Side-chain swaps in a nanobody against a bacterial TfoX domain

The starting design is a nanobody that sits across a helix and a neighbouring loop of a bacterial TfoX N-terminal domain-containing protein. Every structure and outcome here is a computed prediction, not a laboratory result.

Target: MTSDERYAELVKAYLIQPGVSQEGRGFGASSLRVGGRIFAMLSSSGQFVVKLPGRRVKELIASGDGDRFDPRGGRPLKEWLALRDSSSQDWDALTREALEFVRSNSS

Starting nanobody: QVQLQESGGGLVEAGGSLRLSCLGSGLPSIFSQVGWFRQAPGKEREFVASIFWISGSTNYADSVKGRFTISRDNAKNTVYLQMSSLKPEDTAVYYCAGRSYSGGDVWGQGTQVTVSS

Predicted starting complex, target first:
Amino acid sequence: MTSDERYAELVKAYLIQPGVSQEGRGFGASSLRVGGRIFAMLSSSGQFVVKLPGRRVKELIASGDGDRFDPRGGRPLKEWLALRDSSSQDWDALTREALEFVRSNSS
Amino acid sequence: QVQLQESGGGLVEAGGSLRLSCLGSGLPSIFSQVGWFRQAPGKEREFVASIFWISGSTNYADSVKGRFTISRDNAKNTVYLQMSSLKPEDTAVYYCAGRSYSGGDVWGQGTQVTVSS
């Protein structure tokens, strides 16, 4: 199963969740959003990217599952994990964590 | 490979209507969104409208809002552009494009729309 196919299955599962959308302007990126804020996406290189608490990102880096997301090769983002292709982490579980994290930060 | 095929172009008088179709073929489409672009002679290709395949959310260029409607038929693997209140300025080659979740694009060959005054 390709990254596009895996991510498409997540999109199907999460768009039925309250407040979850793919809203964007023009012919833009296909990020999953809750309350207008992105919690998951597929990068242009096919990497799975999720927004998680900084401590959780550090844990996943330490276990060899990912790196901080760095879309321009400059300053990596502290609350964004880019999952390695070799990782055995469950994409659905990570997406659920990300949804809960972003949803709980809406104030 | 995945291919897109436009149809429905033609000659129409100003104020008239046309419906363009974009049919996907090949492997089942995993496009995140499908859109329409247009290019008039001597001008750059410009965005017209798009629709997210799963959610159905739509976007429109300001120049076509209220006149054009994009829609999809999942059973037929087809995206439509209903064009109404057409103006000579809408004359262009209209292209269908599909964007995958990882950002790769597939383009159709284009269909001519000509609006006479």

Numbering runs sequentially along each chain, with no antibody scheme. The binder's Q33, F37, F47, S50, A97 and R99 surround the target's loop residue F27. Along the helix, binder I54 lies against target V11, K12 and L15, while binder Y101 rests on target Y7, A8 and V11. Binder Y101 and S102 both hydrogen-bond to target D4. Each design is built on the current lead and compared with it.

1. Q: What does I30Y+F52E+S55Q do in CDR1 and CDR2?

A: It ranks far worse. Binder I30, F52 and S55 start out touching target D4, Q22 and L15 respectively, but the new design cannot be placed reliably. Trading an aromatic ring for an acid may be costly, though no swap is tested separately.

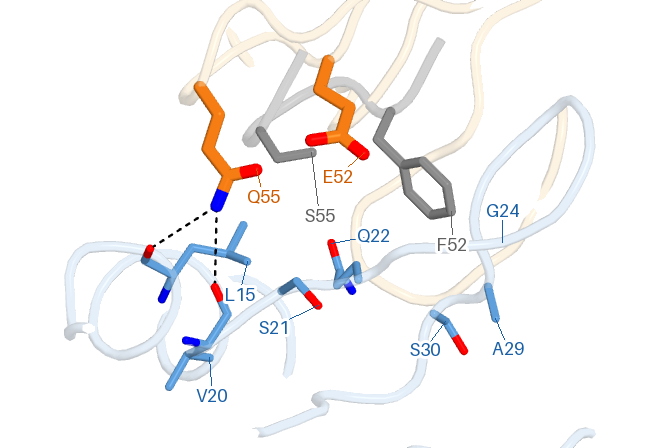
F52E and S55Q near target L15, Q22 and S30, with old side chains gray, new ones orange and target residues blue. Each close-up shows one of several predicted models, with close polar atoms joined by dashes; a bond that most other predictions lack is treated as absent in the text.

2. Q: How does S50G+S102T fare?

A: Predicted binding is weaker, and the pose is uncertain. In the lead, binder S50 hydrogen-bonds to the target's G26 backbone, and binder S102 to target D4. Glycine removes one hydroxyl and threonine adds a methyl beside the other; either could matter.

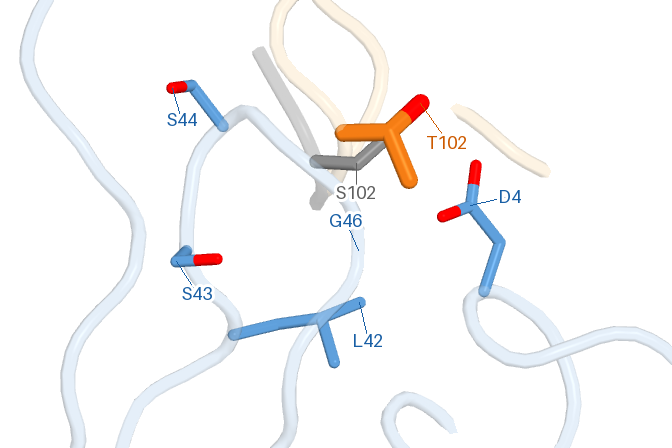
S102T beside target D4, L42 and S43.

3. Q: What about S32A+F52R+D105T, one swap in each CDR?

A: This design is superior by the score and becomes the current lead. Where binder F52 simply leaned on target Q22, R52 also hydrogen-bonds to the backbone of Q22 and A29. Arginine's long reach and hydrogen-bond donors plausibly suit exposed loop carbonyls, though the credit belongs to the trio. Binder A32 gives up serine's bond to target S30, which binder Y101's backbone now engages, and S50 loses its bond to target G26. Like the aspartate before it, binder T105 only grazes target F27.

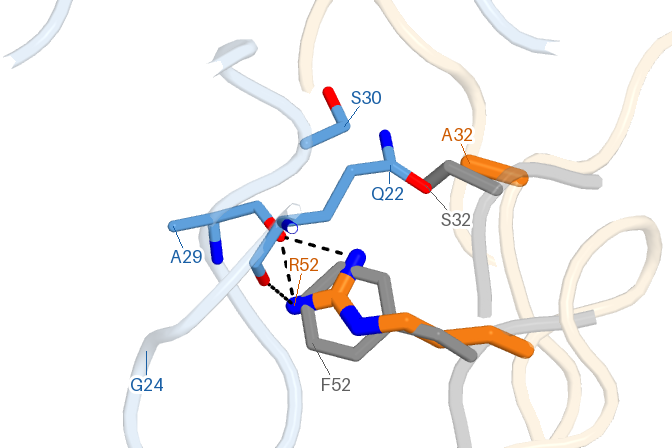
F52R and S32A near target Q22, A29 and S30.

4. Q: Where does I30L+I54M+Y101N land?

A: Far lower in the ranking, with no dependable pose. The lead's I30 hardly meets the target, but its I54 and Y101 cover the helix around target A8 and V11. Small, polar asparagine probably cannot replace the ring there, although the other swaps may contribute.

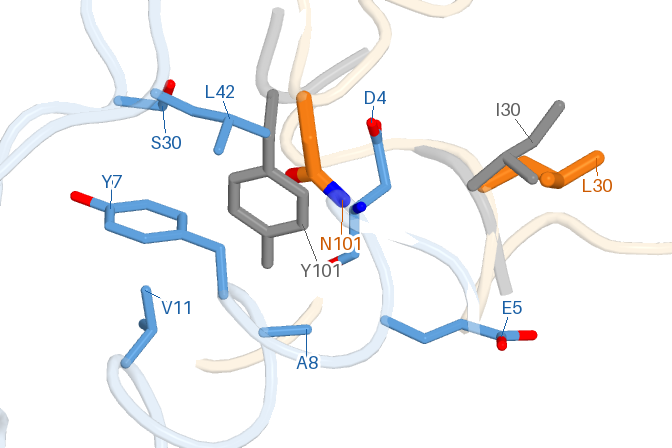
Y101N and I30L overlaid on the earlier pose, near target D4, Y7, A8 and V11.

5. Q: What happens with I54K alone, in CDR2?

A: Predicted binding is much weaker, and no convincing complex forms. Binder I54 nestles against target A8, V11 and K12. Lysine would bring a positive charge to a largely nonpolar patch beside another lysine, a likely mismatch.

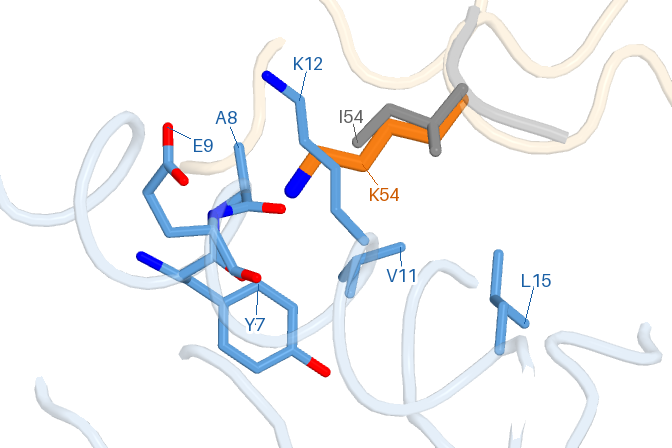
I54K overlaid on the earlier pose, by target A8, V11 and K12.

6. Q: And P28L, in CDR1?

A: It ranks better and takes over as the current lead. Neither residue keeps steady contact with the target, so the effect is probably indirect, perhaps from freeing the backbone of proline's constraint. Binder Q33 gains a hydrogen bond to the target's G26 backbone, and I54 reaches target L15. Binder R52 trades its bond to target A29 for one to S30, which binder Y101 releases.

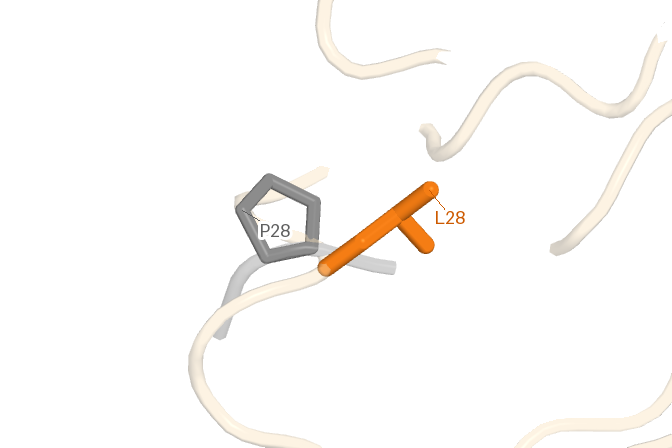
P28L, with no target residue near enough to draw.

7. Q: How does G98Y play out in CDR3?

A: The design is far inferior by the score. Binder G98 just brushes target F27, and with tyrosine the pose becomes unreliable. Glycine lies between A97 and R99, which both touch that target ring, so its small size or flexibility may keep them in position.

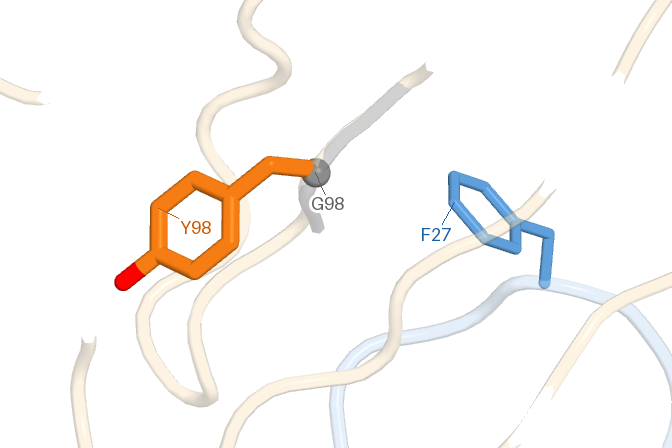
G98Y overlaid on the earlier pose, next to target F27.

8. Q: What comes of Q33S, in CDR1?

A: It ranks worse. Binder Q33 touches target F27 and hydrogen-bonds to the backbone on either side, at G26 and G28. Serine keeps the ring contact but loses those bonds, presumably because it is too short. Binder Y101 also loses its backbone bond to target D4, while picking up contact with S30.

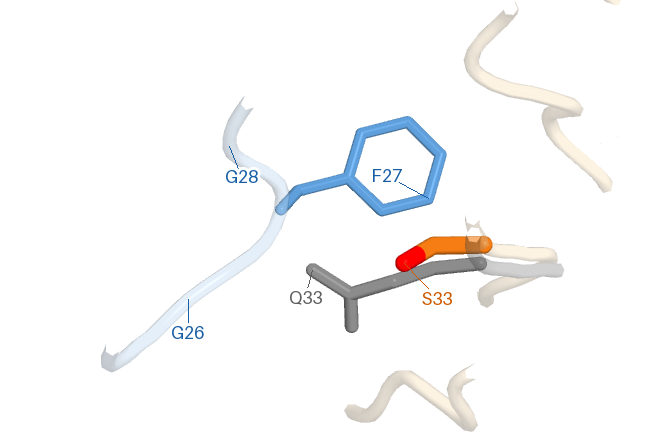
Q33S beside target G26, F27 and G28.

9. Q: What is the effect of G98R+R99Y+S102K, all in CDR3?

A: Predicted binding is far weaker, leaving no trustworthy pose. In the lead, binder R99 lies against target F27 and G28, and S102 hydrogen-bonds to target D4. Lysine could in principle pair with that aspartate, but here it arrives alongside a changed R99 and a bulky replacement for glycine, so its own effect is unknown.

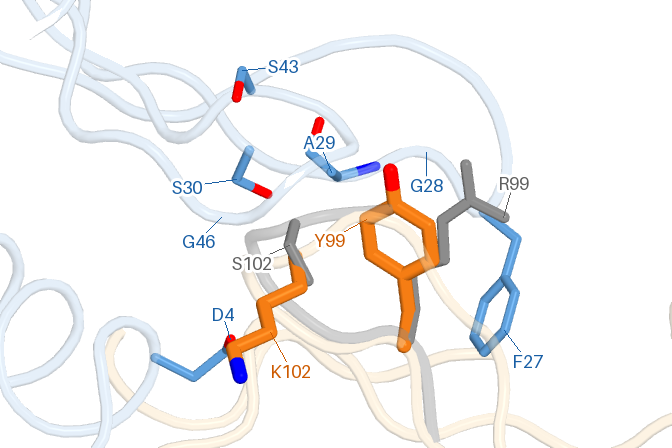
R99Y and S102K overlaid on the earlier pose, near target D4, F27 and G28.

10. Q: How does Y101T, also in CDR3, compare?

A: It ranks much worse and cannot be positioned with confidence. Binder Y101 spreads across target Y7, A8, V11 and the strand residue L42. Threonine could still offer the backbone bond to target D4, so the missing ring is the likelier cause.

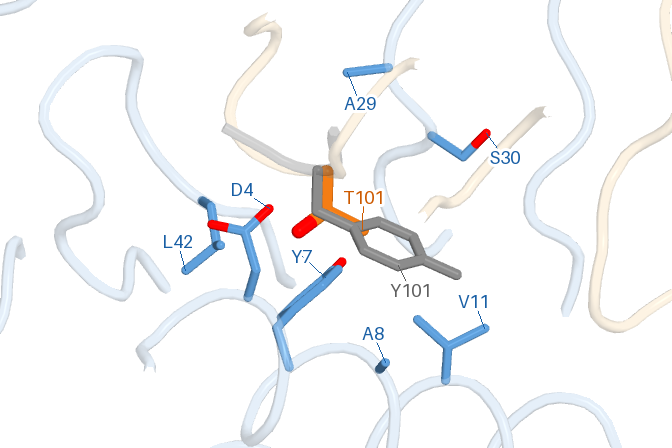
Y101T overlaid on the earlier pose, among target Y7, A8, V11 and L42.

11. Q: What does S57Y+G98L bring?

A: A design inferior by the score, sitting in a different pose. Binder S57 in CDR2 has no lasting target contact, whereas Y57 meets target D4, which the lead holds through CDR3. Binder L98 still only skims target F27. Either swap could drive the move.

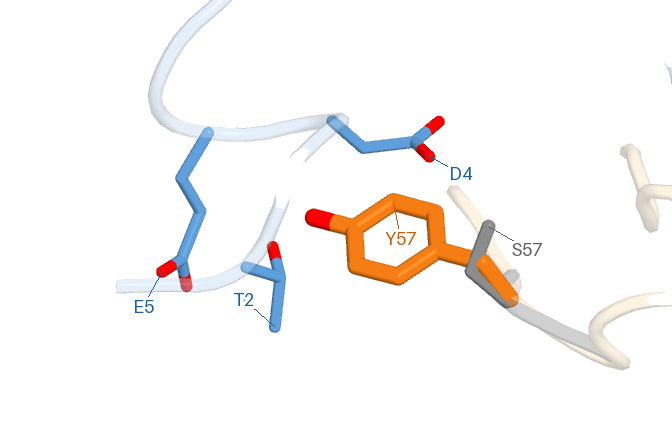
S57Y near target T2, D4 and E5, with the old binder overlaid on the new pose.

12. Q: How about V34M+G98W?

A: Predicted binding is much weaker, with no settled pose. Binder V34 and G98 both sit at the fringe of target F27. The result fits crowding at position 98, as suspected with tyrosine, though methionine's share is unknown.

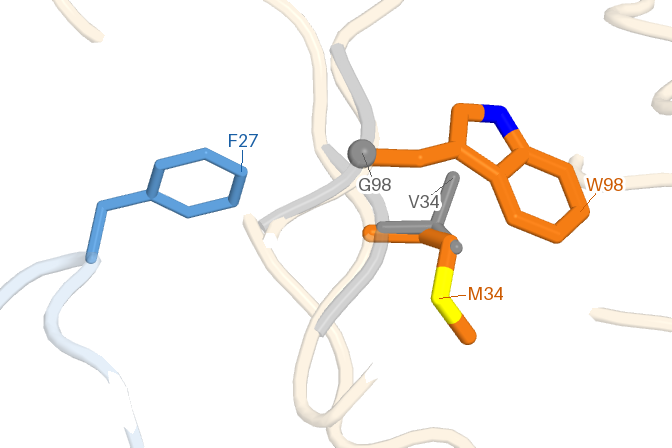
V34M and G98W overlaid on the earlier pose, beside target F27.

13. Q: Where does S50W+G98M end up?

A: It is far inferior by the score and lacks a credible pose. Binder S50 already touches target F27, with G98 close by. Enlarging both may fill the space that the target's ring needs.

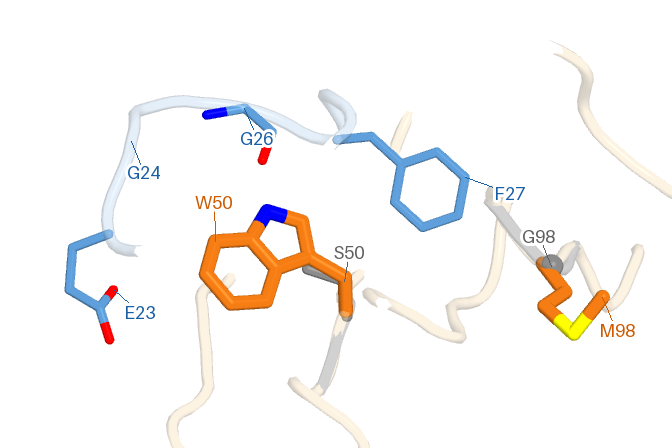
S50W and G98M overlaid on the earlier pose, near target G26 and F27.

14. Q: What follows from R52L+R99E?

A: The design ranks far worse, and its placement is doubtful. Binder R52 hydrogen-bonds to target S30 and the backbone of Q22 and G24, which leucine's side chain cannot do. Glutamate shortens binder R99 and reverses its charge beside target F27 and G28. Either loss could be responsible.

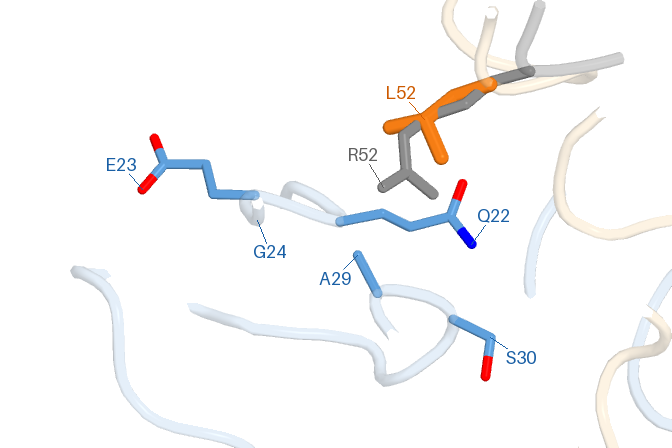
R52L near target Q22, G24 and S30.

15. Q: What does A32K do in CDR1?

A: Predicted binding becomes far weaker, and no reliable pose emerges. Binder A32 sits against target A29. Serine and alanine both fit at this position, suggesting too little room for a long, charged side chain.

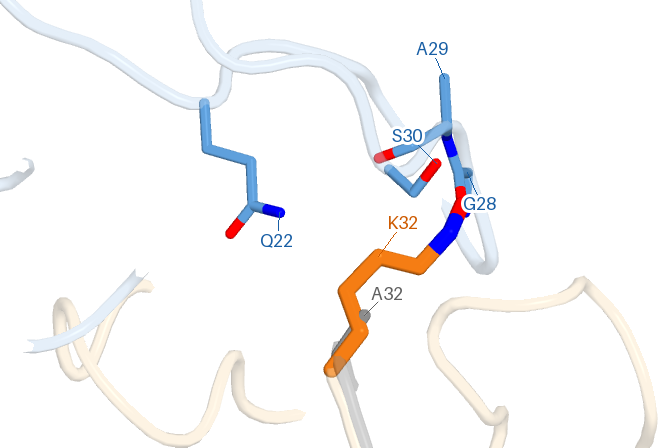
A32K beside target G28, A29 and S30.

16. Q: How does I30Y+I54Y fare?

A: It ranks better and becomes the current lead. Binder I30 only grazes target D4, E5 and A8, while Y30 settles against E5 and A8, plausibly helped by its broader surface. Binder Y54 keeps isoleucine's contact with target K12, where an uncharged ring can lie along the lysine chain, but loses V11 and L15. Neither swap is isolated. I30Y also appears in the first design, so its outcome evidently depends on the surrounding sequence.

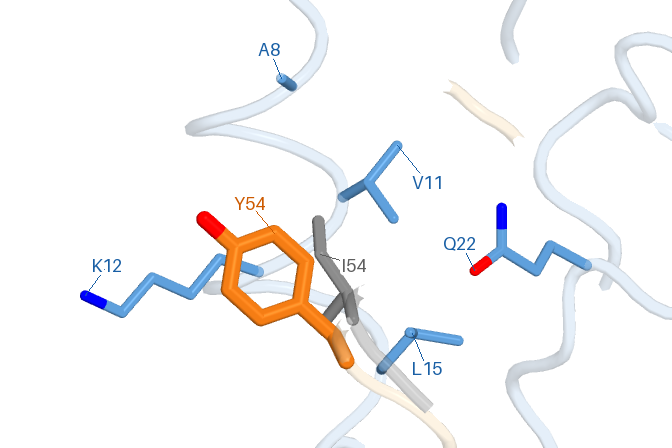
I54Y near target V11, K12 and L15.

This last lead is the best design overall. It carries P28L+I30Y+S32A+F52R+I54Y+D105T, ranks far better than the start and has a confidently predicted interface.

Final nanobody: QVQLQESGGGLVEAGGSLRLSCLGSGLLSYFAQVGWFRQAPGKEREFVASIRWYSGSTNYADSVKGRFTISRDNAKNTVYLQMSSLKPEDTAVYYCAGRSYSGGTVWGQGTQVTVSS

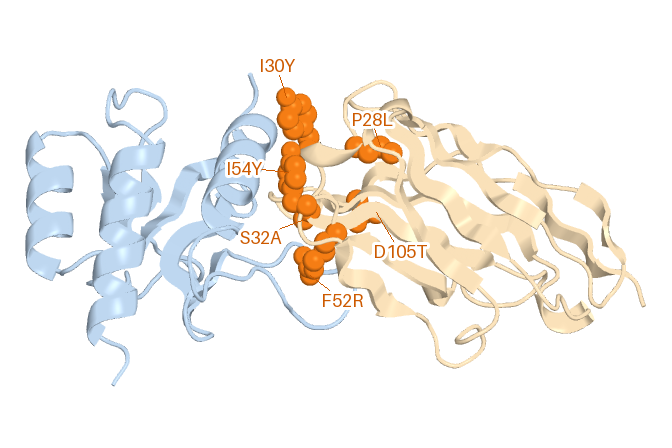
The final complex, with the target pale blue, the binder pale orange and side chains that differ from the start as orange spheres.

The predictions favor a binder that holds both the target's loop and its helix. At the loop, target F27 sits among binder Q33, F37, S50, A97 and R99. The neighbouring backbone suits long hydrogen-bond donors, glutamine at binder position 33 and arginine at 52, while small residues at 32 and 98 appear to leave the necessary room.

At the helix, the predictions favor binder Y101's ring over target Y7, A8, V11 and L42, with its backbone and S102 bonding to target D4. Tyrosines at binder positions 30 and 54 do well together, and leucine beats proline at 28, outside the interface. The changes to avoid are lysine at binder 32 or 54, bulk at 98, and shortening Q33 or Y101.